The starting design is a 126-residue nanobody set against a DUF497-containing protein from the Patescibacteria group, of which the sequence here may be one domain.

Target: MSSKQANFRLVWDNWNKKHIEKHSVTTTEVEEVYKSPVAIKQSYLGRTMVFGKTKNGRFLTIVLSFGEEKDAYVVSARDMSKNERKIYYEKTKTSSAI

Starting nanobody: QVQLQESGGGLVMTGGSLRLSCAVSGRSLSNFLMAWFRQAPGKEREFVSGMTKGAGYTYSADSVKDRFTISRDKTKNTVYLQMNSLKPEDTAVYYCAAGRRFVWDLSDLLDYADYWGQGTQVTVSS

Computed backbone of the complex, before any changes:
């Protein structure tokens, strides 16, 4: 078991705010998941996927790009897919088995 | 050719501090998932702390949380493990690992790391 610490602030611009609105996701929901992730997946394509649940119980997947200035740019945010929910369930089941 | 070289181990008293270094040669460390593992005599190698590509996230095992801090210096292409408030239980060989392939958790680098260092001994005395 390990604790996860986000090291950079999220970067928001007009483009990515409108992009996540297409999925009915707010910046507040993204910030909640970013700071309390259940799982983080590193893609070989240079993207980082962050999985978690908002305070209101919504399951999100956030796609990030980290720049050389160490900014975390939000590329996308959406509801978890069916397969992603299965992984989330296994991760939370494991971490709640005290 | 990628190589990892640990240094900074040694003998230290309970409550003391050490800083381990893992120098990366051959490629920029920003291309890797980086992690520290440790292995005490007669025990399995275990995850200590790790860092995602570009240092976006850092991870720490609960047993070292608030005592150990992972960091990096891009100009020296080196990853560090700052170890404070050391305990006899921290006595182990500490290994640096680097991985290119995606993993769900940095502790999975135990099975999926592409490169390992030779290790550095840390001994914490009473």
């Amino acid at each position: 078991m390990s604790s996860k610490q986000a090291n950079f602030r999220l970067v928001w611009d007009n483009w990515n705010k409108k992009h996540i609105e297409k999925h009915s996701v707010t910046t507040t929901e993204v910030e909640e998941v970013y700071k309390s992730p259940v799982a983080i997946k590193q893609s070989y394509l240079g993207r980082t996927m962050v999985f978690g649940k908002t305070k209101n119980g919504r399951f999100l997947t956030i796609v990030l790009s980290f720049g050389e200035e160490k900014d975390a740019y939000v590329v996308s945010a959406r509801d978890m897919s069916k397969n992603e929910r299965k992984i989330y369930y296994e991760k939370t089941k494991t971490s709640s088995a005290i | 050719q990628v190589q990892l070289q640990e240094s900074g181990g040694g003998l230290v008293m309970t409550g003391g501090s050490l800083r381990l270094s893992c120098a990366v040669s051959g490629r920029s460390l920003s291309n890797f998932l980086m992690a520290w593992f440790r292995q005490a005599p007669g025990k399995e190698r275990e995850f200590v702390s790790g860092m995602t590509k570009g240092a976006g996230y850092t991870y720490s095992a609960d047993s070292v949380k608030d005592r150990f801090t992972i960091s990096r210096d891009k100009t020296k292409n080196t990853v560090y493990l700052q170890m404070n408030s050391l305990k006899p239980e921290d006595t182990a060989v500490y290994y640096c690992a680097a991985g290119r392939r995606f993993v769900w958790d940095l502790s999975d680098l135990l099975d999926y790391a592409d490169y390992w260092g030779q290790g550095t001994q840390v001994t914490v005395s009473s």

Residues are numbered sequentially along each chain, without an antibody scheme. The nanobody's CDR2 and adjoining framework run beside the target's N-terminal segment, pairing backbone to backbone, while CDR3 rests on the strand around target K41 and reaches a helix at target I87 and K91. Every structure and outcome here is a computed prediction, and none is a laboratory measurement. Each step mutates the parent, the best design so far.

The first step, W104F, replaces a CDR3 tryptophan that lies against target K41, F51, I87 and K91. The variant comes out behind in the prediction and cannot be placed reliably. Phenylalanine is probably too small to span strand and helix as the indole does.

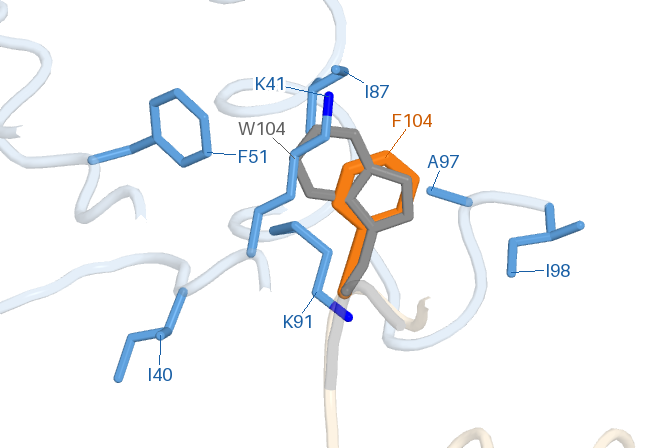
W104F near target F51, I87 and K91, with the old side chain gray, the new one orange and target residues blue. Throughout, dashed lines are the polar contacts of just the one model drawn; the text goes by what most predictions agree on, which may be fewer bonds.

Next come L33A and G54D together. In CDR1, L33 touches target Q42; in CDR2, G54 only grazes target F8. The predicted effect is positive, and both mutations enter the parent. A33 has no lasting contact, whereas D54 hydrogen-bonds to target Q42 and T48 and leans on F66. These bonds plausibly explain the gain, though this step cannot separate the mutations.

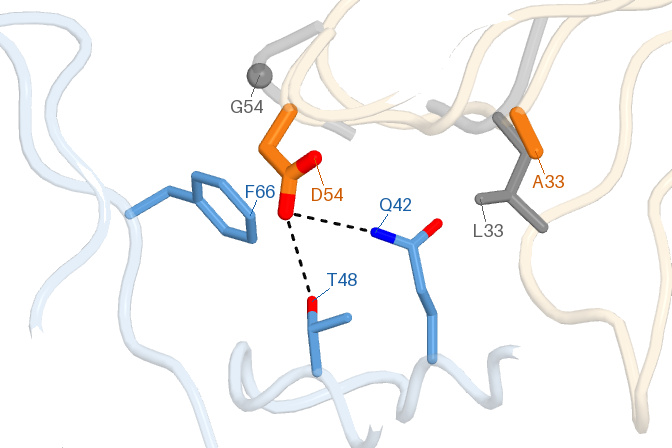
G54D and L33A with target Q42, T48 and F66.

K53R alters a CDR2 lysine that hydrogen-bonds through its backbone to target Q42 and also bonds to the target's S43 backbone. The variant falls far behind in the prediction, leaving no dependable pose. The charge is unchanged, and the contacts do not explain the loss.

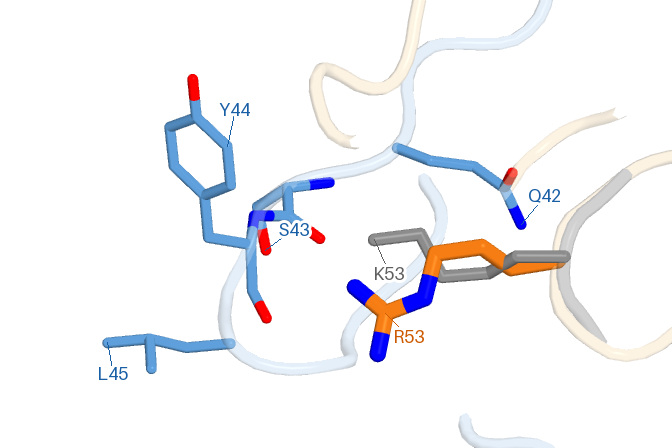
K53R laid onto the parent's pose, beside target Q42 through L45.

F102D exchanges a CDR3 ring resting on target I40 and Q42 for a short acid. The predicted effect is strongly negative, and the binder has no clear placement. A carboxylate likely pays heavily for shedding water beside the target's nonpolar I40.

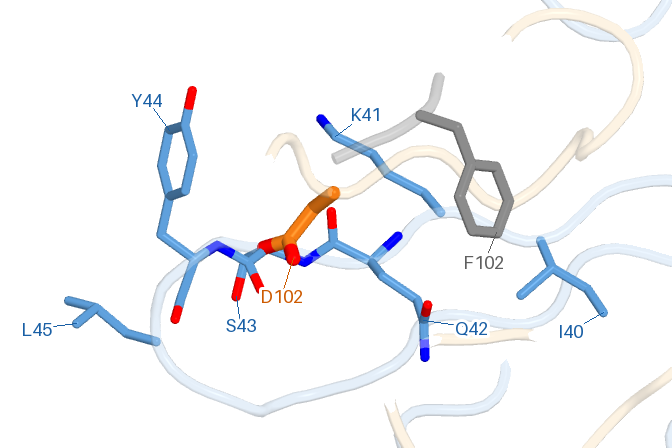
F102D overlaid on the parent's pose, with target I40 through L45.

D54G restores glycine, removing the side chain that meets target Q42, T48 and F66. This design comes out far behind in the prediction, without a settled pose. Since A33 remains, the comparison isolates the aspartate: the parent depends on it, presumably for its hydrogen bonds.

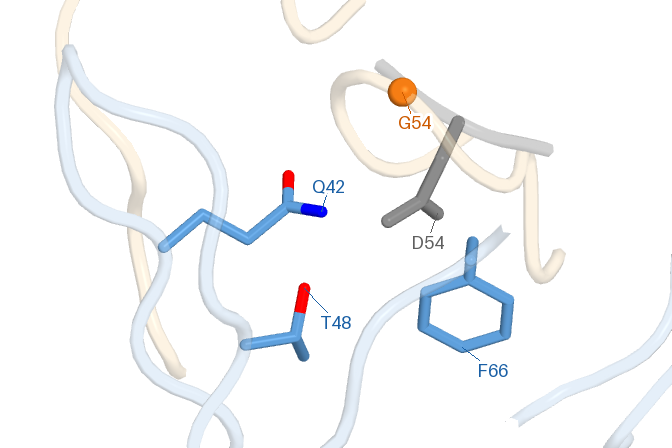
D54G on the parent's pose, with target Q42, T48 and F66.

R100S shortens a CDR3 arginine that lies on target Y44. The prediction is about level, so the parent stands. Serine makes no steady contact; elsewhere, binder F102 picks up target K41 and binder W104 loses target A39. The arginine's contact appears to contribute little.

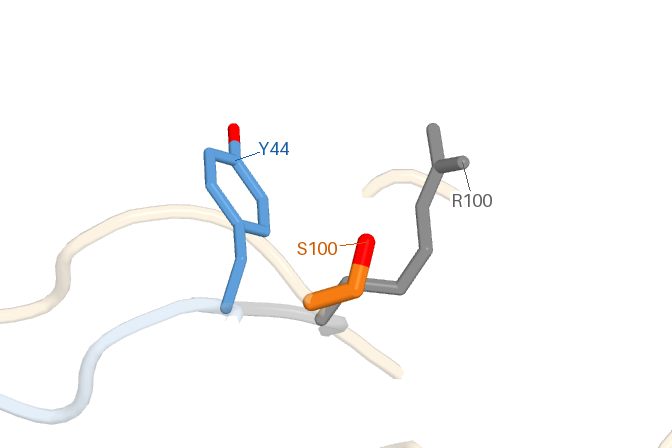
R100S beside target Y44.

D105E lengthens the CDR3 acid that forms a salt bridge with target K4. The predicted effect is neutral, and the mutation is not kept. Glutamate preserves the bridge and adds a hydrogen bond to target S2, while binder K74 pairs with target E68. Such polar additions may barely repay the water they displace.

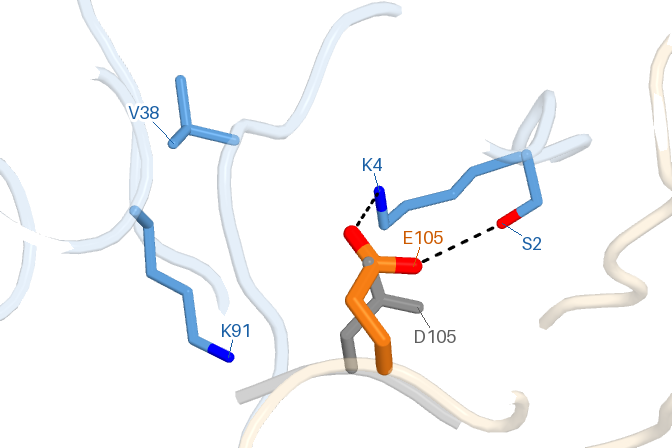
D105E with target S2, K4, V38 and K91.

Y59H changes a CDR2 tyrosine lying against target K4 and I40. The prediction puts the variant far behind and gives it no trustworthy pose. The smaller, more polar histidine may cover the isoleucine and the lysine's hydrocarbon stem poorly.

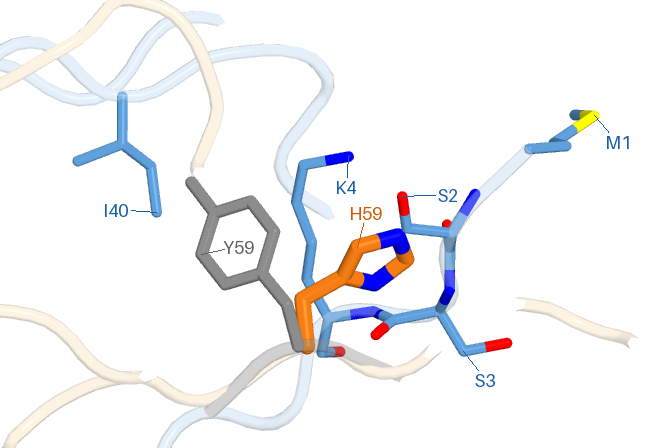
Y59H superimposed on the parent's pose, near target K4 and I40.

F102E places a longer acid where the phenylalanine meets target I40 and Q42. Its predicted effect is sharply negative, with no stable placement. An extra methylene offers no rescue over aspartate, which suggests that charge is the difficulty.

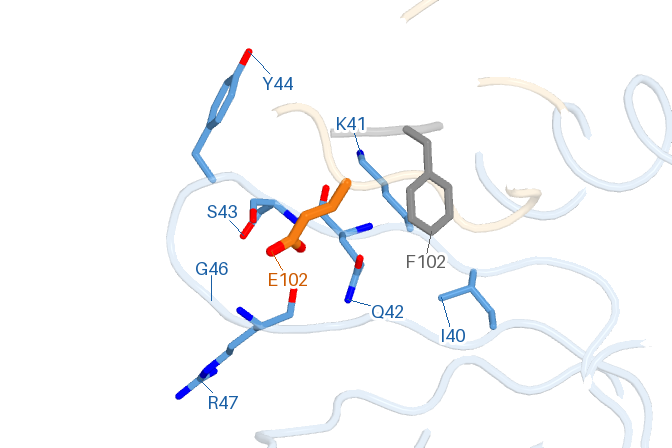
F102E laid onto the parent's pose, near target I40 through Y44.

F102V trades the same ring, on target I40 and Q42, for a small branched hydrocarbon. It comes out ahead in the prediction and becomes the parent. Valine gives up target I40 but still touches Q42, now adding a hydrogen bond between their backbones. Its compact shape and preference for extended conformations may let CDR3 pair more closely with the target strand.

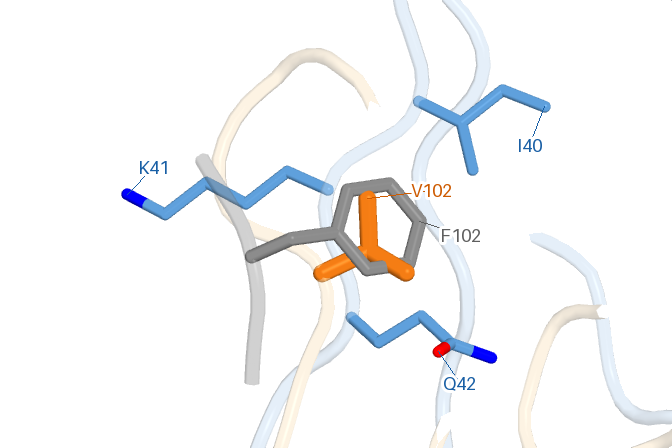
F102V with target I40, K41 and Q42.

Y57F removes the hydroxyl from a CDR2 tyrosine that nestles among target Q5, A6, Y34, P37, I40 and V50 and bonds to the Y34 backbone. The prediction hardly moves, and tyrosine stays. Phenylalanine loses that bond and target Q5 but reaches target L64 and F66; a salt bridge from binder R72 to target E69 also disappears. The added nonpolar contact may offset these losses.

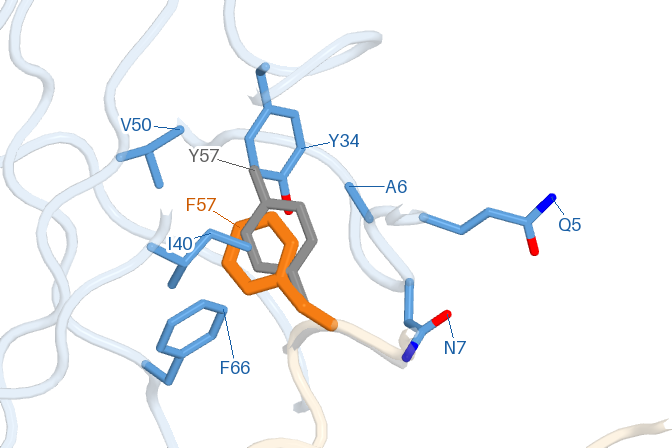
Y57F among target A6, Y34, I40, V50 and F66.

D54Y puts an aromatic ring in place of the aspartate that bonds to target Q42 and T48 and touches F66. The result is a large negative predicted effect, and no convincing pose emerges. With glycine also disfavored, the site seems to suit a compact hydrogen-bond acceptor.

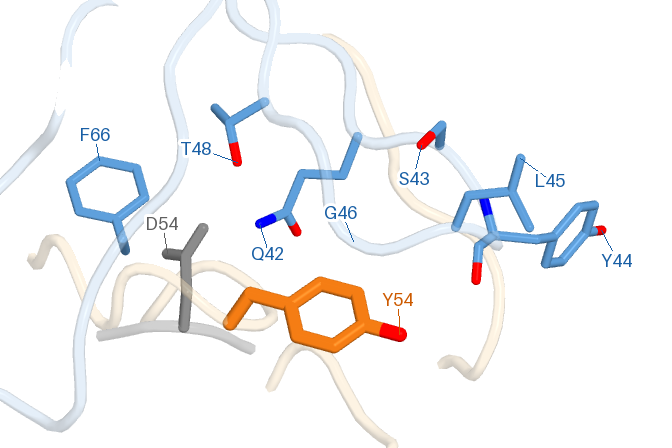
D54Y on the parent's pose, near target Q42, T48 and F66.

D111T changes a CDR3 aspartate that has no persistent contact with the target. The predicted effect is positive, and the mutation is carried forward. Threonine makes no steady contact either, so the interface offers no explanation. An influence on loop shape or overall charge is possible.

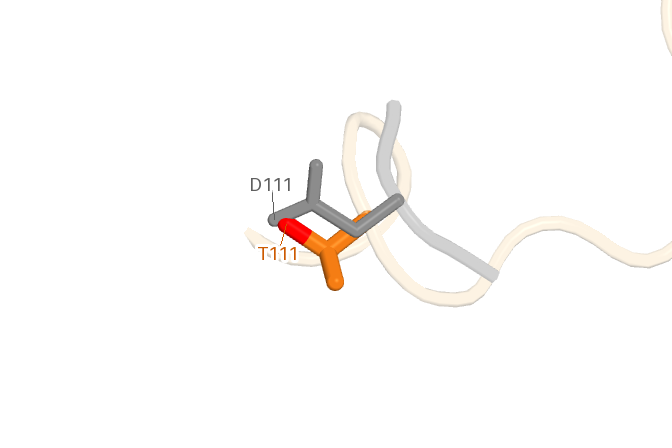
D111T, with no target residue near enough to draw.

R100T substitutes threonine for the arginine resting on target Y44. Variant and parent finish about even in the prediction, and arginine is retained. The contact vanishes, as it did with serine, reinforcing the inference that it is dispensable.

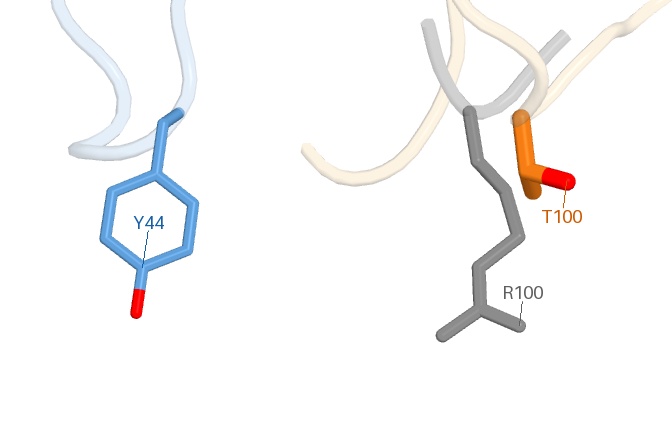
R100T next to target Y44.

G56R adds a long, charged side chain to a CDR2 glycine whose backbone pairs with that of target N7. The variant lands far behind in the prediction and lacks a reliable pose. Arginine may find no room here, or the loop may need a backbone conformation that glycine adopts more easily.

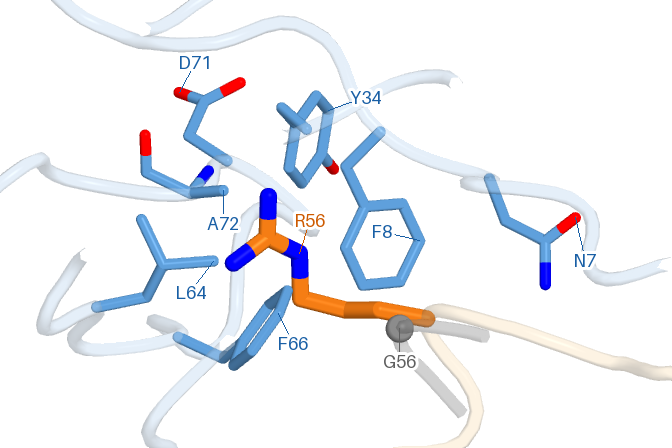
G56R overlaid on the parent's pose, near target N7, F8, Y34 and F66.

K53R is now made in a parent carrying V102 and T111, where the lysine touches target Q42 and hydrogen-bonds to it and to the S43 backbone. This time it comes out ahead in the prediction and is adopted. Arginine keeps those contacts and also bonds to the target's G46 backbone. Binder T58 gains a hydrogen bond to target N7, while binder F47, Y59 and S60 lose contacts with target S2, I40 and S3, respectively. The guanidinium's additional donors may account for the gain, but the contrast with the earlier attempt indicates that the benefit depends on the surrounding sequence.

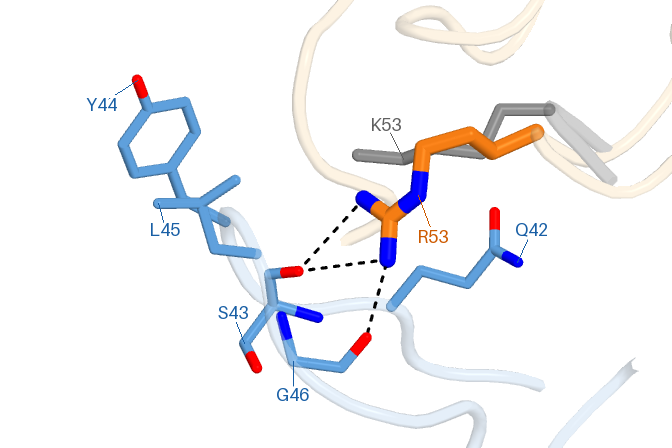
K53R with target Q42 through G46.

T52I and W104P arrive in one step. Binder T52 touches target Q42, while W104 lies on target A39, F51, I87 and K91 and pairs with the I40 backbone. The predicted effect is heavily negative, with no credible placement. Proline, lacking both the indole and a backbone NH, is the likelier cause, but neither mutation is tested alone.

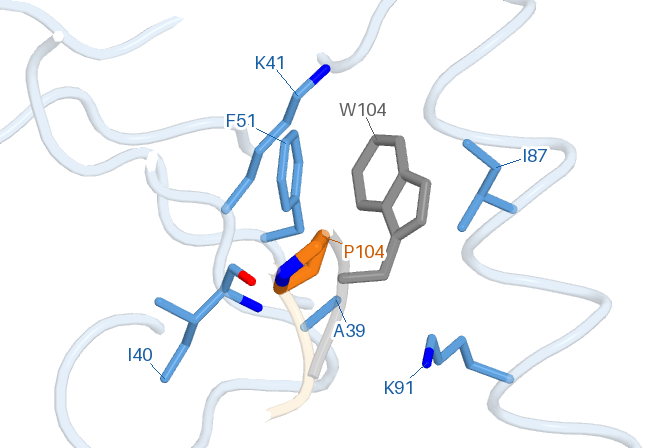
W104P with target A39, I40, F51, I87 and K91.

T58Y enlarges a CDR2 threonine that pairs with the backbone of target Q5 and hydrogen-bonds to target N7. It comes out behind in the prediction. The backbone pairing survives, and binder S60 regains its bond to target S3, but the bond to target N7 is gone. Tyrosine probably holds its hydroxyl too far out to serve in threonine's place.

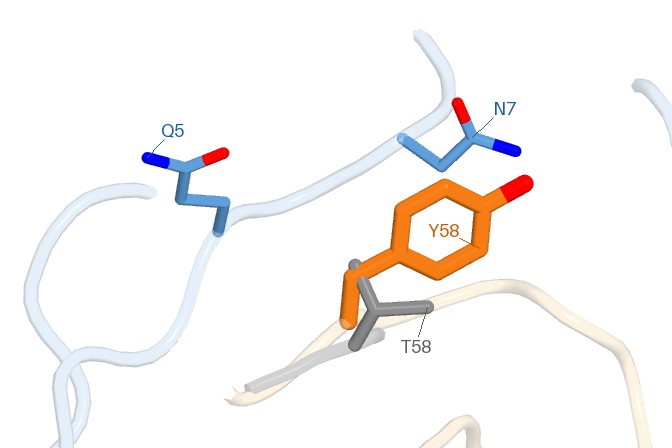
T58Y beside target Q5 and N7.

Y57M introduces a flexible chain where the tyrosine sits among target Q5, A6, Y34, P37, I40 and V50. The prediction places it far behind the parent. Methionine retains only target A6, P37 and I40, although binder Y59 and S60 recover their contacts with target I40 and S3. Because phenylalanine is tolerated, the loss likely reflects the missing ring more than the missing hydroxyl.

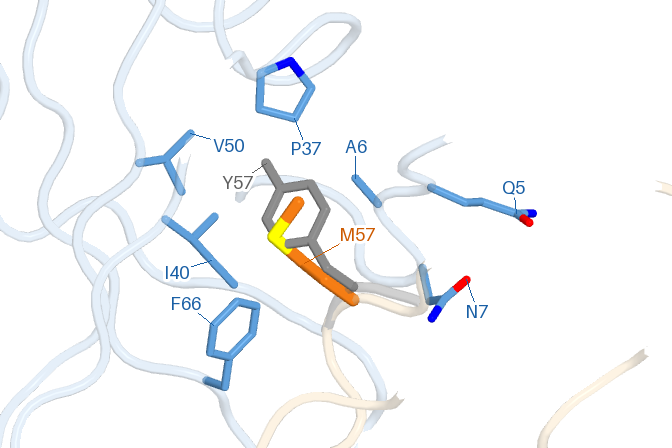
Y57M among target A6, P37, I40 and V50.

The best design overall carries L33A, K53R, G54D, F102V and D111T. It comes out far ahead of the start in the prediction, with an interface modelled at moderate confidence.

Final nanobody: QVQLQESGGGLVMTGGSLRLSCAVSGRSLSNFAMAWFRQAPGKEREFVSGMTRDAGYTYSADSVKDRFTISRDKTKNTVYLQMNSLKPEDTAVYYCAAGRRVVWDLSDLLTYADYWGQGTQVTVSS

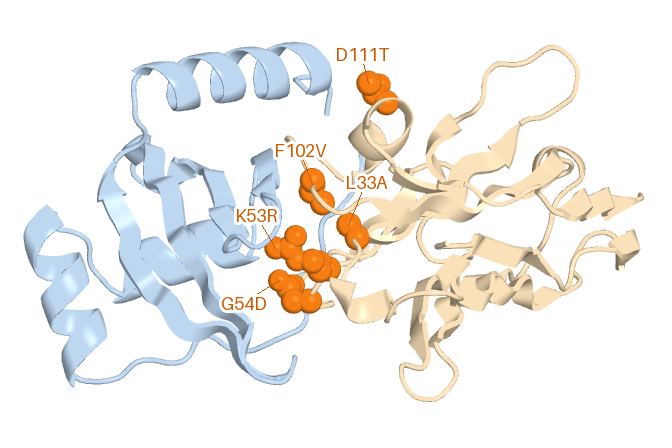
The final complex, with the target pale blue, the binder pale orange and side chains that differ from the start as orange spheres.

Against this target, the predictions favor a binder that pairs its backbone with two stretches: CDR2 along target Q5 and N7, and CDR3 along target I40 and Q42. Aromatic side chains support that pairing. Binder position 57 does well with tyrosine or phenylalanine in the largely nonpolar patch around target Y34 and V50, position 59 prefers tyrosine to histidine, and position 104 prefers tryptophan across target F51, I87 and K91. Near target Q42, the favored binder residues are aspartate at 54, a compact nonpolar valine at 102 and, with V102 and T111 present, arginine at 53. Glycine at 56 and threonine at 58 are best retained, and threonine at 111 helps for reasons the contacts leave open.

The predictions disfavor acids at binder position 102, glycine or tyrosine at 54, bulky replacements at 56 and 58, and shrinking or removing the aromatic rings at 57, 59 and 104. Binder positions 100 and 105 tolerate the substitutions tried, but those bring no predicted gain.